The target is a bacterial DUF1569 domain-containing protein: MATTTKPNIFEPKVYENLKARFEKIEVNTTPRWGKMNAAQMFAHCTEVQEACNGKALENTPFFLKLFKGFIKKSILNDKPYPKGSATHQQYVVNSQKDFDIEKQQFFDSLANFVKNTGSAKHTLFGKMSPEERSWAIYKHSVHHLEQFGV

The starting design is a helical minibinder of 83 residues: SEEEEAERSEKEFTRRIAAALQSMLSERLSKIEDPREKLRVAAQYMRAAKELVEVSDYESVRKLYREEYEKFAEIYKEVEKEV

Folding the sequences together gives this model.
């Protein structure tokens, strides 16, 4: 995808657009690929947002530590994630989750994310600038929105 | 189908990851003199491959990562002879 400007999630228009797309996802919305249901997708996205907002990660899989430079570069490049890519999944959620709880927690997390417009430390990737944090979350969000057909 | 397309995309990406793992291990081992340290490094790559098997959704992808695991295990055995 050839773009000259990356959307900035801290801009209200960009934030509100992402929020509106996620609001379309219902408990029975099925993914176009992969095995996560909607509740698990919201839980997964929350975890990714929190990690890019300063929350320390525990039990990071060793392959992520080994590939951290490659993974950071891939997350921040201009290319969409490959569908079904295990190496671009930060933490797969396979436990049973309550849809209403996870959806609400996701939106609370996203609102808090956009309020923090500075740099934040990522356990795996180190200090991330606001621009890096914005792009990482926007790109990750669009990947899962496309996965769920919204 | 979307699932078939996702599987093909993941397999293609997996082949690139496998090549990267092999190249990274080869490069790293070339800089190590101590056989015990080489052993620890080879074990790290075996662990990484095993984790990738466990997190992959497609059997065809899991098979590719198992093949990488076996390659790294063979390297481990060869280094072990030097310890």
């Amino acid at each position: 995808m050839a773009t000259t400007t990356k959307p900035n999630i801290f801009e209200p228009k960009v934030y509100e657009n992402l929020k509106a797309r996620f609001e379309k996802i219902e408990v029975n919305t099925t993914p176009r690929w992969g095995k996560m249901n909607a509740a698990q997708m919201f839980a997964h996205c929350t975890e990714v947002q929190e990690a890019c907002n300063g929350k320390a990660l525990e039990n990071t899989p060793f392959f992520l530590k080994l590939f951290k430079g490659f993974i950071k570069k891939s997350i921040l490049n201009d290319k969409p994630y490959p569908k079904g890519s295990a190496t671009h999944q930060q933490y797969v959620v396979n436990s049973q989750k309550d849809f209403d709880i996870e959806k609400q927690q996701f939106f609370d997390s996203l609102a808090n994310f956009v309020k923090n417009t500075g740099s934040a430390k990522h356990t795996l990737f180190g200090k991330m600038s606001p621009e890096e944090r914005s792009w990482a979350i926007y790109k990750h969000s669009v990947h899962h929105l496309e996965q769920f057909g919204v | 189908s979307e699932e078939e397309e996702a599987e093909r995309s993941e397999k293609e990406f997996t082949r690139r990851i496998a090549a990267a793992l092999q190249s990274m291990l080869s490069e790293r081992l070339s800089k190590i003199e101590d056989p015990r340290e080489k052993l620890r490094v080879a074990a790290q790559y075996m662990r990484a491959a095993k984790e990738l098997v466990e997190v992959s959704d497609y059997e065809s992808v899991r098979k590719l990562y198992r093949e990488e695991y076996e390659k790294f295990a063979e390297i481990y055995k060869e280094v072990e002879k030097e310890v």

The site has two parts. Target Phe62, Phe63, Leu66, Phe67 and Phe70 form a hydrophobic, helical surface that meets binder helix 2 and the later turns of helix 1. The early turns of helix 1 lie against more polar target loops, Arg32 to Lys35 and Pro82 to Ser85. All structures and binding effects here are computed, with no experimental measurement behind them. Each design is made from, and compared with, the best one so far, called the template.

E5D+E51K gives a large predicted loss. In the template, binder Glu5 forms a salt bridge with target Lys83, and binder Glu51, on helix 2, hydrogen-bonds to the backbone of target Phe62 and Phe63. The variant has no reliable placement. Lysine cannot accept hydrogen bonds as a carboxylate does, a plausible cause, though the shorter aspartate may contribute.

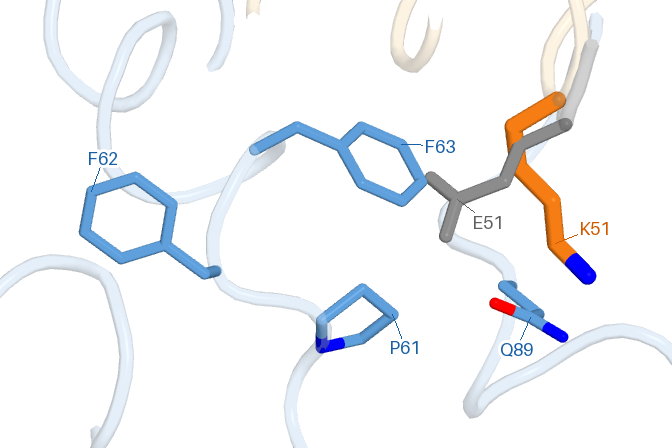
E51K is shown with the old side chain gray, the new one orange, and target Pro61, Phe62, Phe63 and Gln89 blue. The close-ups each come from a single predicted structure, whose polar contacts are dashed; the description keeps to bonds found in a majority of the models.

E2S+Y65M scores below the template. Serine lacks the charge with which binder Glu2 pairs with target Arg32 and Lys83, while binder Tyr65, on helix 3, only grazes target Thr87. The modelled complex is uncertain, and the two effects cannot be separated.

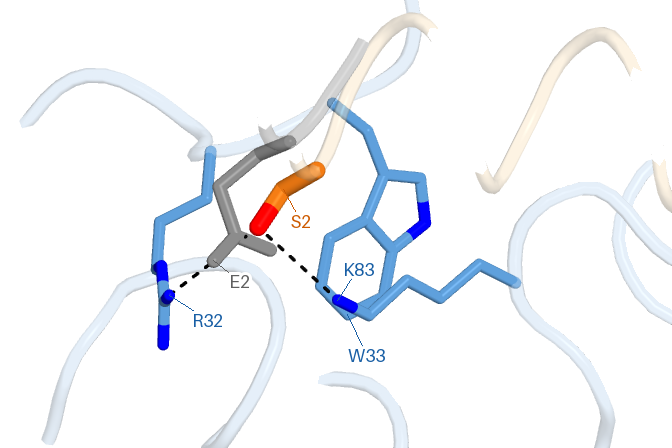
E2S is shown with target Arg32, Trp33 and Lys83.

With R47W+D57W, computed binding is essentially unchanged. Binder Trp47 rests on target Phe62 as the arginine does. In the binder's loop, Trp57 extends the aspartate's contact with target Lys35 to Gly34, Met36, Gly84, Gln89 and Val92. The wider footprint brings no net benefit, and neither mutation is kept.

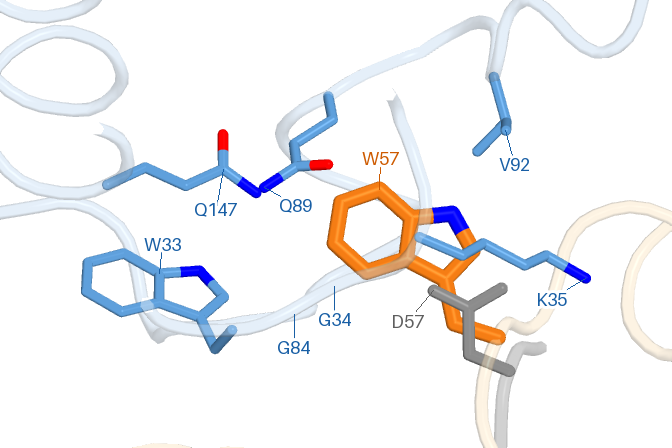
D57W lies among target Trp33, Gly34, Lys35, Gly84, Gln89 and Val92.

L52Y+Y58L is far inferior by the score. Binder Leu52 sits against target Phe63 in the template, whereas loop residue Tyr58 of the binder hardly reaches target Gly34. A larger, hydroxyl-bearing ring at 52 may crowd the interface, but no dependable structure emerges to confirm this.

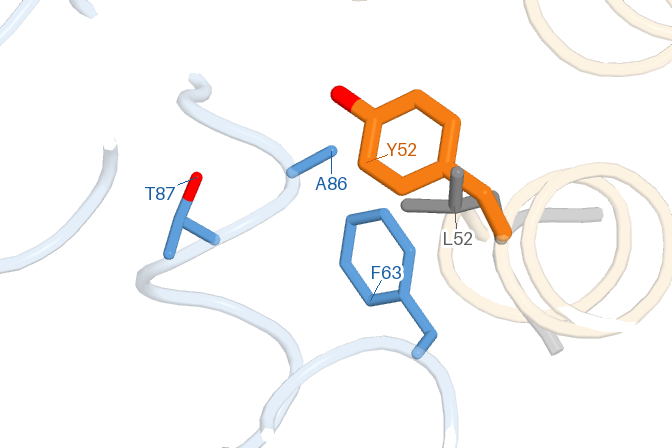
L52Y appears beside target Phe63, Ala86 and Thr87.

Q44V alone brings a predicted loss. Binder Gln44, on helix 2, lies against target Phe62, and the variant's binding mode is unresolved. Valine is short, branches near the backbone and suits helices poorly, so it may lose reach or unsettle the helix.

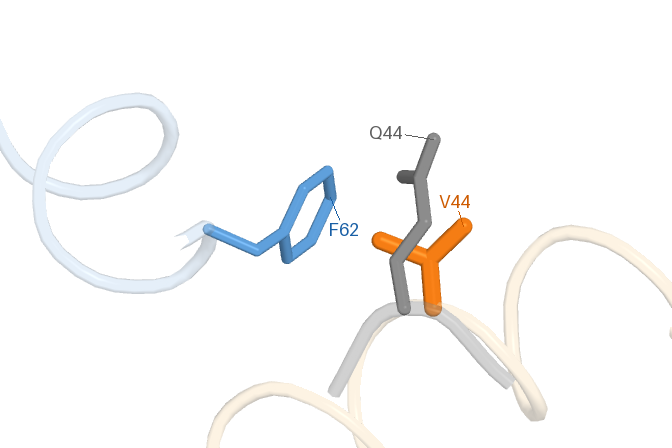
Q44V is drawn with target Phe62.

Computed binding goes down sharply with A48Y+D57L. The template's small Ala48 fits against target Phe63, and its Asp57 touches target Lys35. Tyrosine may not fit in the space of a methyl group, and leucine removes a negative charge near the lysine. Both are inferences, since the variant cannot be placed with confidence.

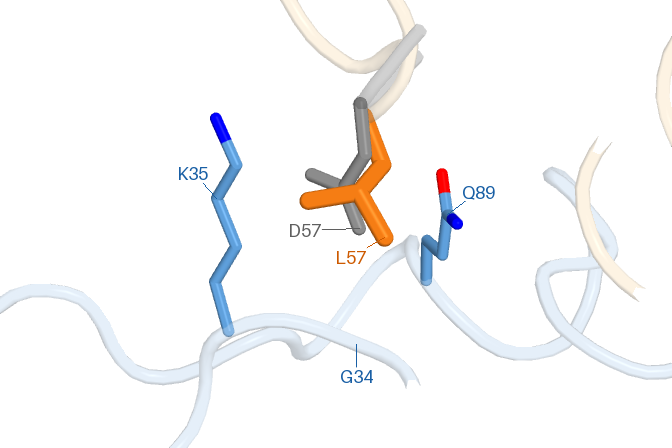
D57L is shown near target Gly34, Lys35 and Gln89.

E51L scores far below the template. Leucine might seem suited to target Pro61, Phe62 and Phe63, but its side chain cannot make the glutamate's hydrogen bonds to the target backbone, and no convincing complex results. This single mutation suggests that those bonds matter more than added hydrophobicity.

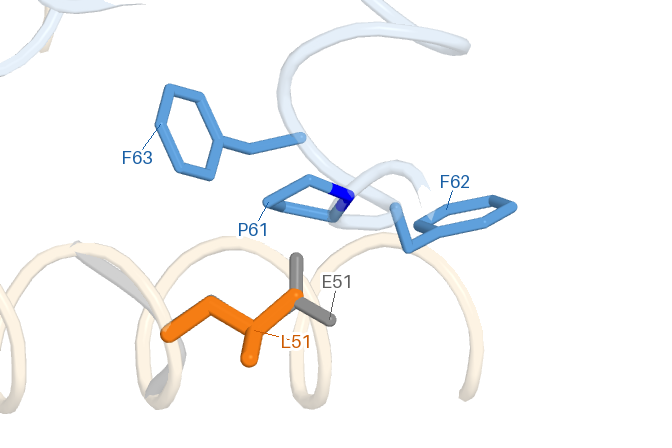
E51L is overlaid on the template's pose, with target Pro61, Phe62 and Phe63.

V55M leaves the score about level. At the end of helix 2, binder Val55 touches target Phe63 and Ala86, while methionine keeps only Phe63. The position appears to tolerate a longer hydrophobic side chain without profiting from it, and valine stays.

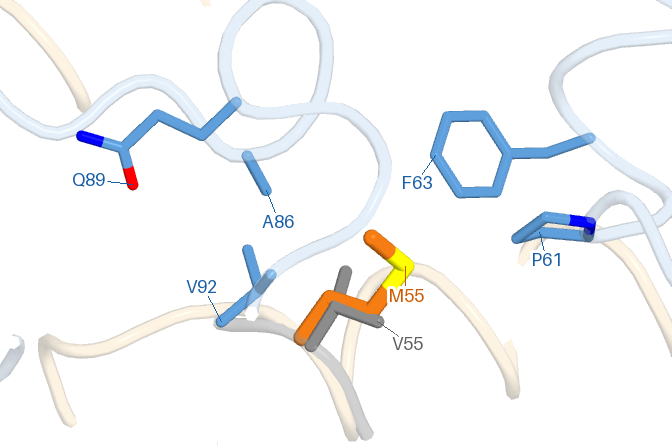
V55M is drawn with target Pro61, Phe63, Ala86, Gln89 and Val92.

A large predicted loss follows Q44L+E51L. Both binder positions contact target Phe62 in the template, and the variant finds no well-defined pose. E51L alone causes a loss of this kind, so little can be learned about leucine at 44.

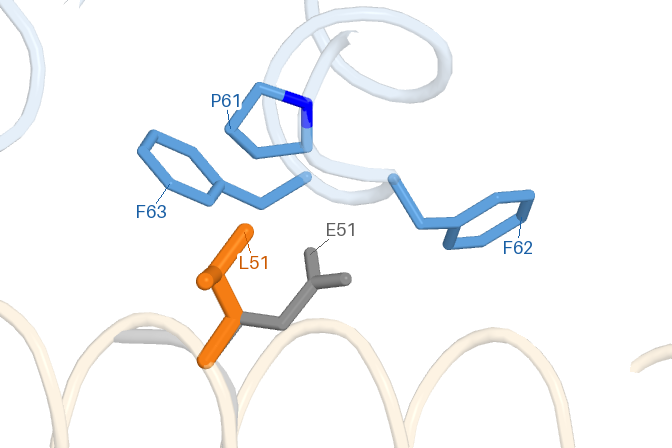
E51L from this pair is laid onto the template's pose beside target Pro61, Phe62 and Phe63.

E2G+F13H scores above the template and replaces it. On helix 1, binder Gly2 gives up the salt bridges to target Arg32 and Lys83 and only brushes Arg32 and Trp33. Binder His13 keeps the contact with target Pro82 and trades packing against Thr87 and His88 for a hydrogen bond to Thr87. Either mutation could carry the gain, but the Glu2 salt bridges appear dispensable here.

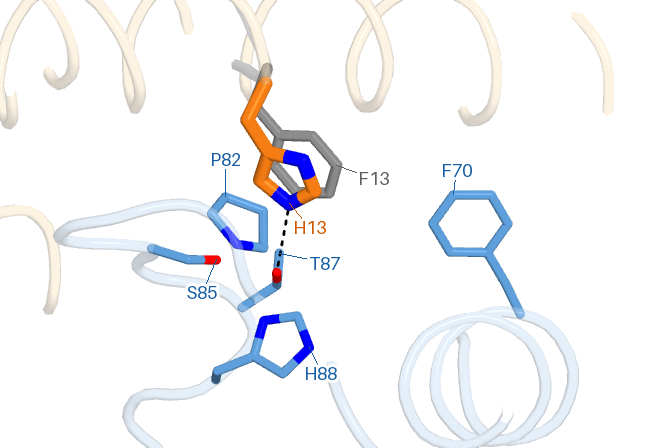
F13H sits among target Phe70, Pro82, Ser85, Thr87 and His88.

E51Y is far inferior to the new template by the score. An aromatic ring could in principle pack with target Phe62 and Phe63, yet the binder's placement becomes unreliable. Tyrosine probably cannot reproduce the carboxylate's hold on their backbone.

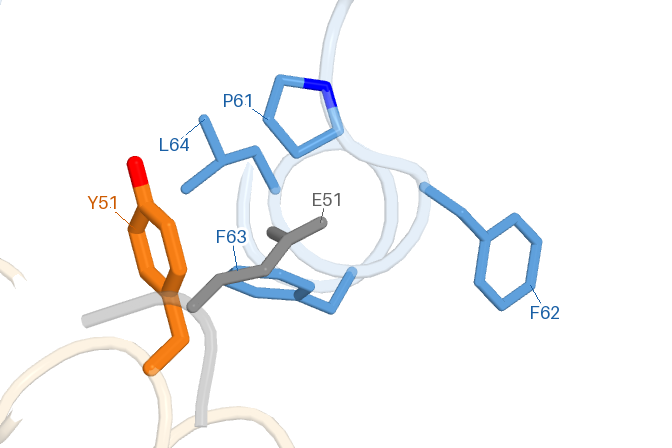
E51Y is shown with target Pro61, Phe62, Phe63 and Leu64.

I17F produces a large predicted gain and is carried forward. Midway along helix 1, the template's Ile17 touches target Phe70 and Thr87. Phenylalanine keeps both and also reaches target Phe67, probably filling the aromatic surface more fully. Elsewhere, binder Glu5 gains a salt bridge to target Arg32 and binder Ser9 meets target Lys83, while binder Val55 leaves target Phe63.

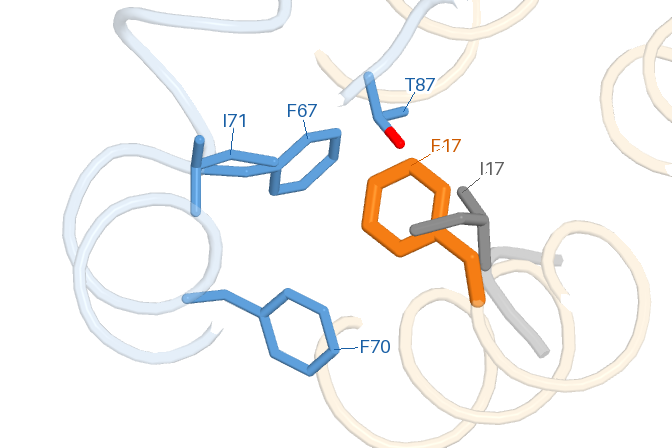
I17F is shown with target Phe67, Phe70, Ile71 and Thr87.

Q44M makes no appreciable difference to computed binding and is not kept. Methionine covers target Phe62 and Leu66 just as the template's glutamine does. Set beside Q44V, this suggests that reach or shape matters more than polarity here.

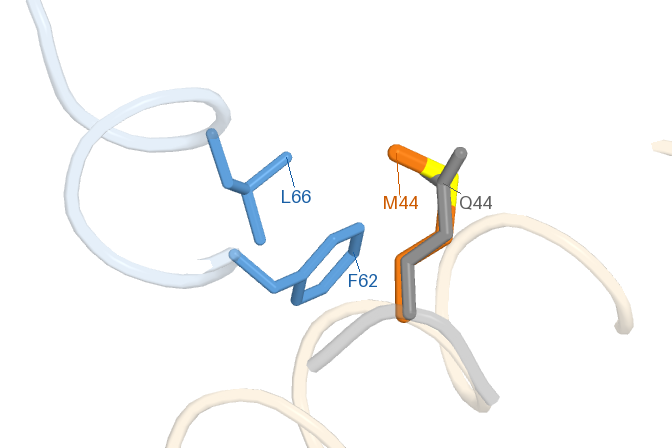
Q44M appears next to target Phe62 and Leu66.

With E51I, computed binding goes down steeply. Isoleucine, like leucine, offers only hydrocarbon where the glutamate bonds to the backbone of target Phe62 and Phe63, and again the complex is poorly defined.

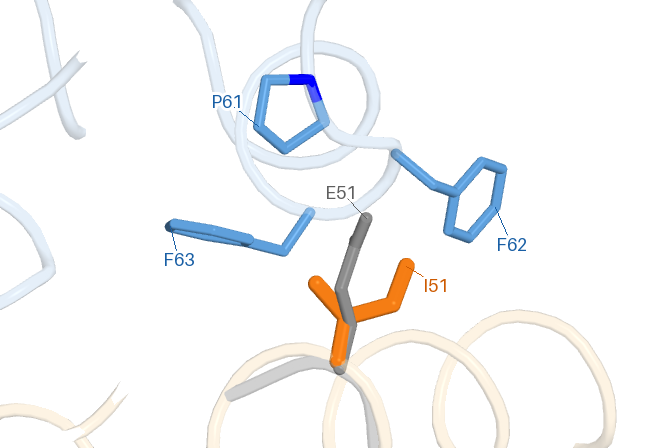
E51I is superimposed on the template's pose, with target Pro61, Phe62 and Phe63.

E3V+R28D scores far below the template. Binder Glu3 lies against target Trp33 and hydrogen-bonds to the backbone of Gly34, whereas valine merely skims target Arg32. At the other end of helix 1, Asp28 loses the arginine's faint contact with target Leu66. The Glu3 contacts seem the likelier cause, although the charge reversal is not tested alone.

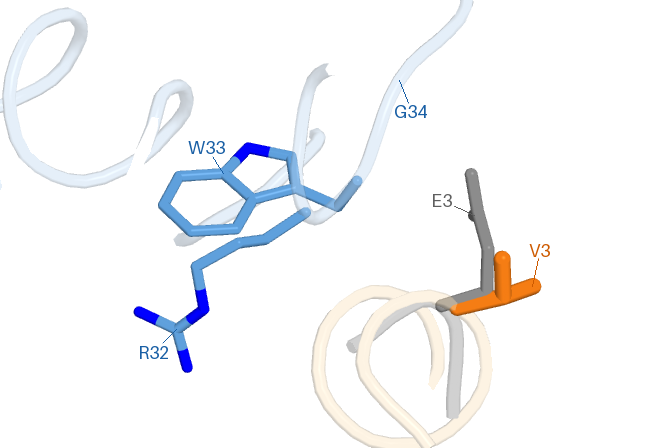
E3V is drawn with target Arg32, Trp33 and Gly34.

H13F+L21M is superior by the score and becomes the template. The restored binder Phe13 gives up the hydrogen bond to target Thr87 and nestles against Phe70, Pro82 and Thr87. Binder Met21 meets target Phe67, as leucine does. Better hydrophobic fit is plausible, but neither mutation can be credited alone. Other contacts shift: binder Val55 gains target Gln89, and binder Arg16 nears the like-charged target Lys79, while binder Phe17, Gln44 and Glu51 lose target Thr87, Leu66 and Pro61, respectively.

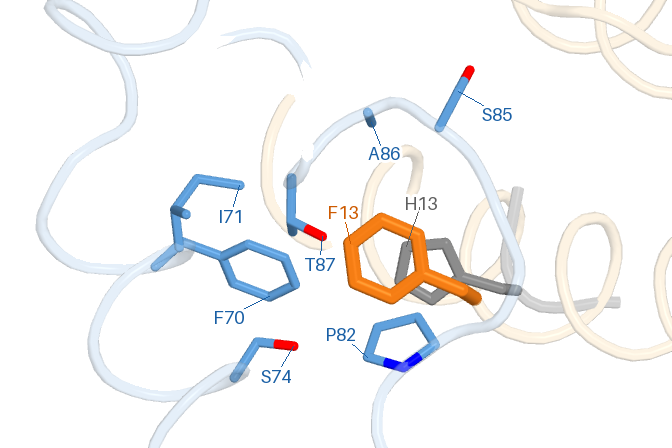
H13F lies among target Phe70, Ile71, Ser74, Pro82 and Thr87.

G2I+M21R leads to a large predicted loss. Binder Ile2 now presses on target Arg32 and Trp33, while binder Glu3 loses its hold on target Trp33 and Gly34, and binder Glu5 its salt bridge to target Arg32. Binder Arg21 still reaches target Phe67 but brings a charge to a hydrophobic surface. Disturbed neighbours, partly buried charge or both may be responsible.

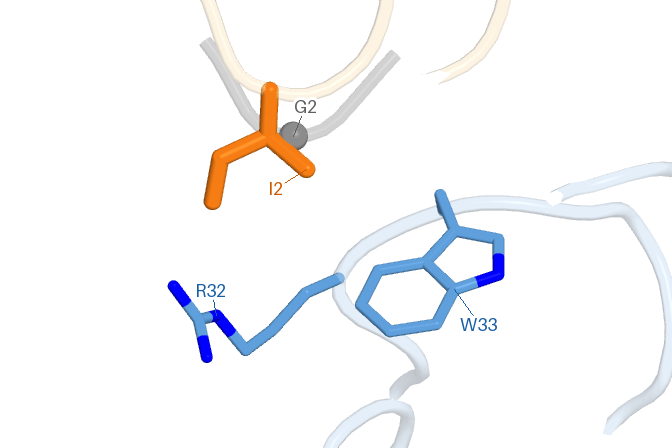
G2I is shown beside target Arg32 and Trp33.

Q44H+S56T scores on a par with the template, which stands. Binder His44 keeps the contact with target Phe62. In the binder's loop, Thr56 just reaches target Ala86, where serine has no consistent partner, and binder Val55 loses target Gln89. These look like minor exchanges at the edge of the site.

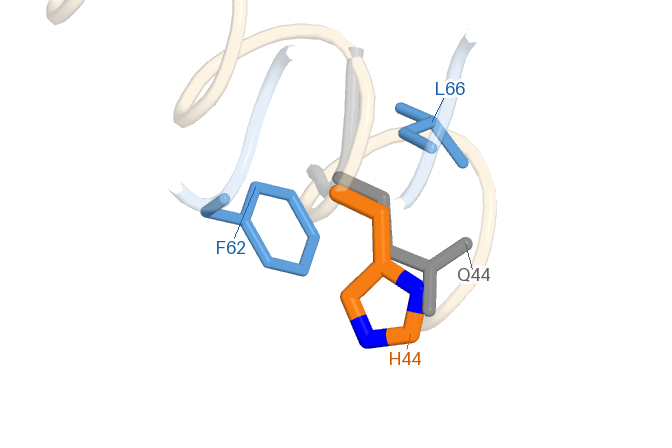
Q44H is drawn with target Phe62 and Leu66.

The best design overall carries E2G+I17F+L21M, scores far above the start and has a confidently predicted interface: SGEEEAERSEKEFTRRFAAAMQSMLSERLSKIEDPREKLRVAAQYMRAAKELVEVSDYESVRKLYREEYEKFAEIYKEVEKEV

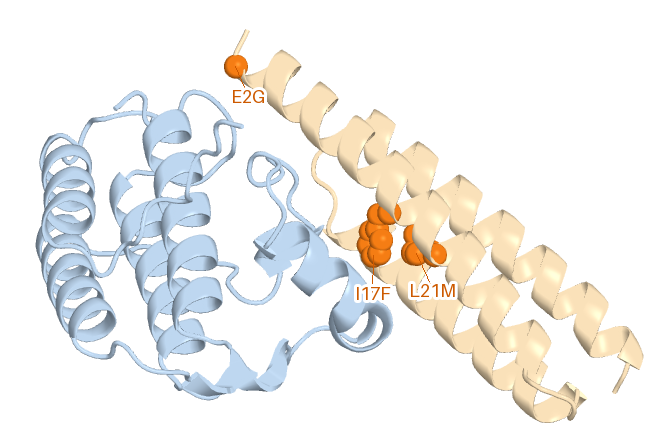
The whole final complex shows the target pale blue and the binder pale orange, with side chains that differ from the start as orange spheres.

The predictions favor a hydrophobic binder face flanked by hydrogen bonds to the target backbone. On helix 1, phenylalanine at 17, against target Phe67, Phe70 and Ile71, has the clearest support. Binder Phe13, Ala20, Met21 and Met24 extend that face, as do Tyr45, Ala48 and Leu52 on helix 2. Binder position 51 calls for glutamate, bonded to the backbone of target Phe62 and Phe63, since leucine, isoleucine and tyrosine each give a large predicted loss. At the polar loops, binder Glu3, Ser9 and Glu10 bond to the backbone of target Gly34, Lys83 and Ser85, respectively, and binder Glu5 pairs with target Arg32 and Lys83.

On the weaker evidence of paired mutations, the predictions favor keeping binder Glu3 and avoiding a bulky hydrophobic residue at 2, a charge at 21, and tyrosine at 48 or 52. Binder position 44 accepts glutamine, methionine or histidine but fares worse with valine, and the larger side chains in R47W+D57W and V55M are tolerated without predicted gain.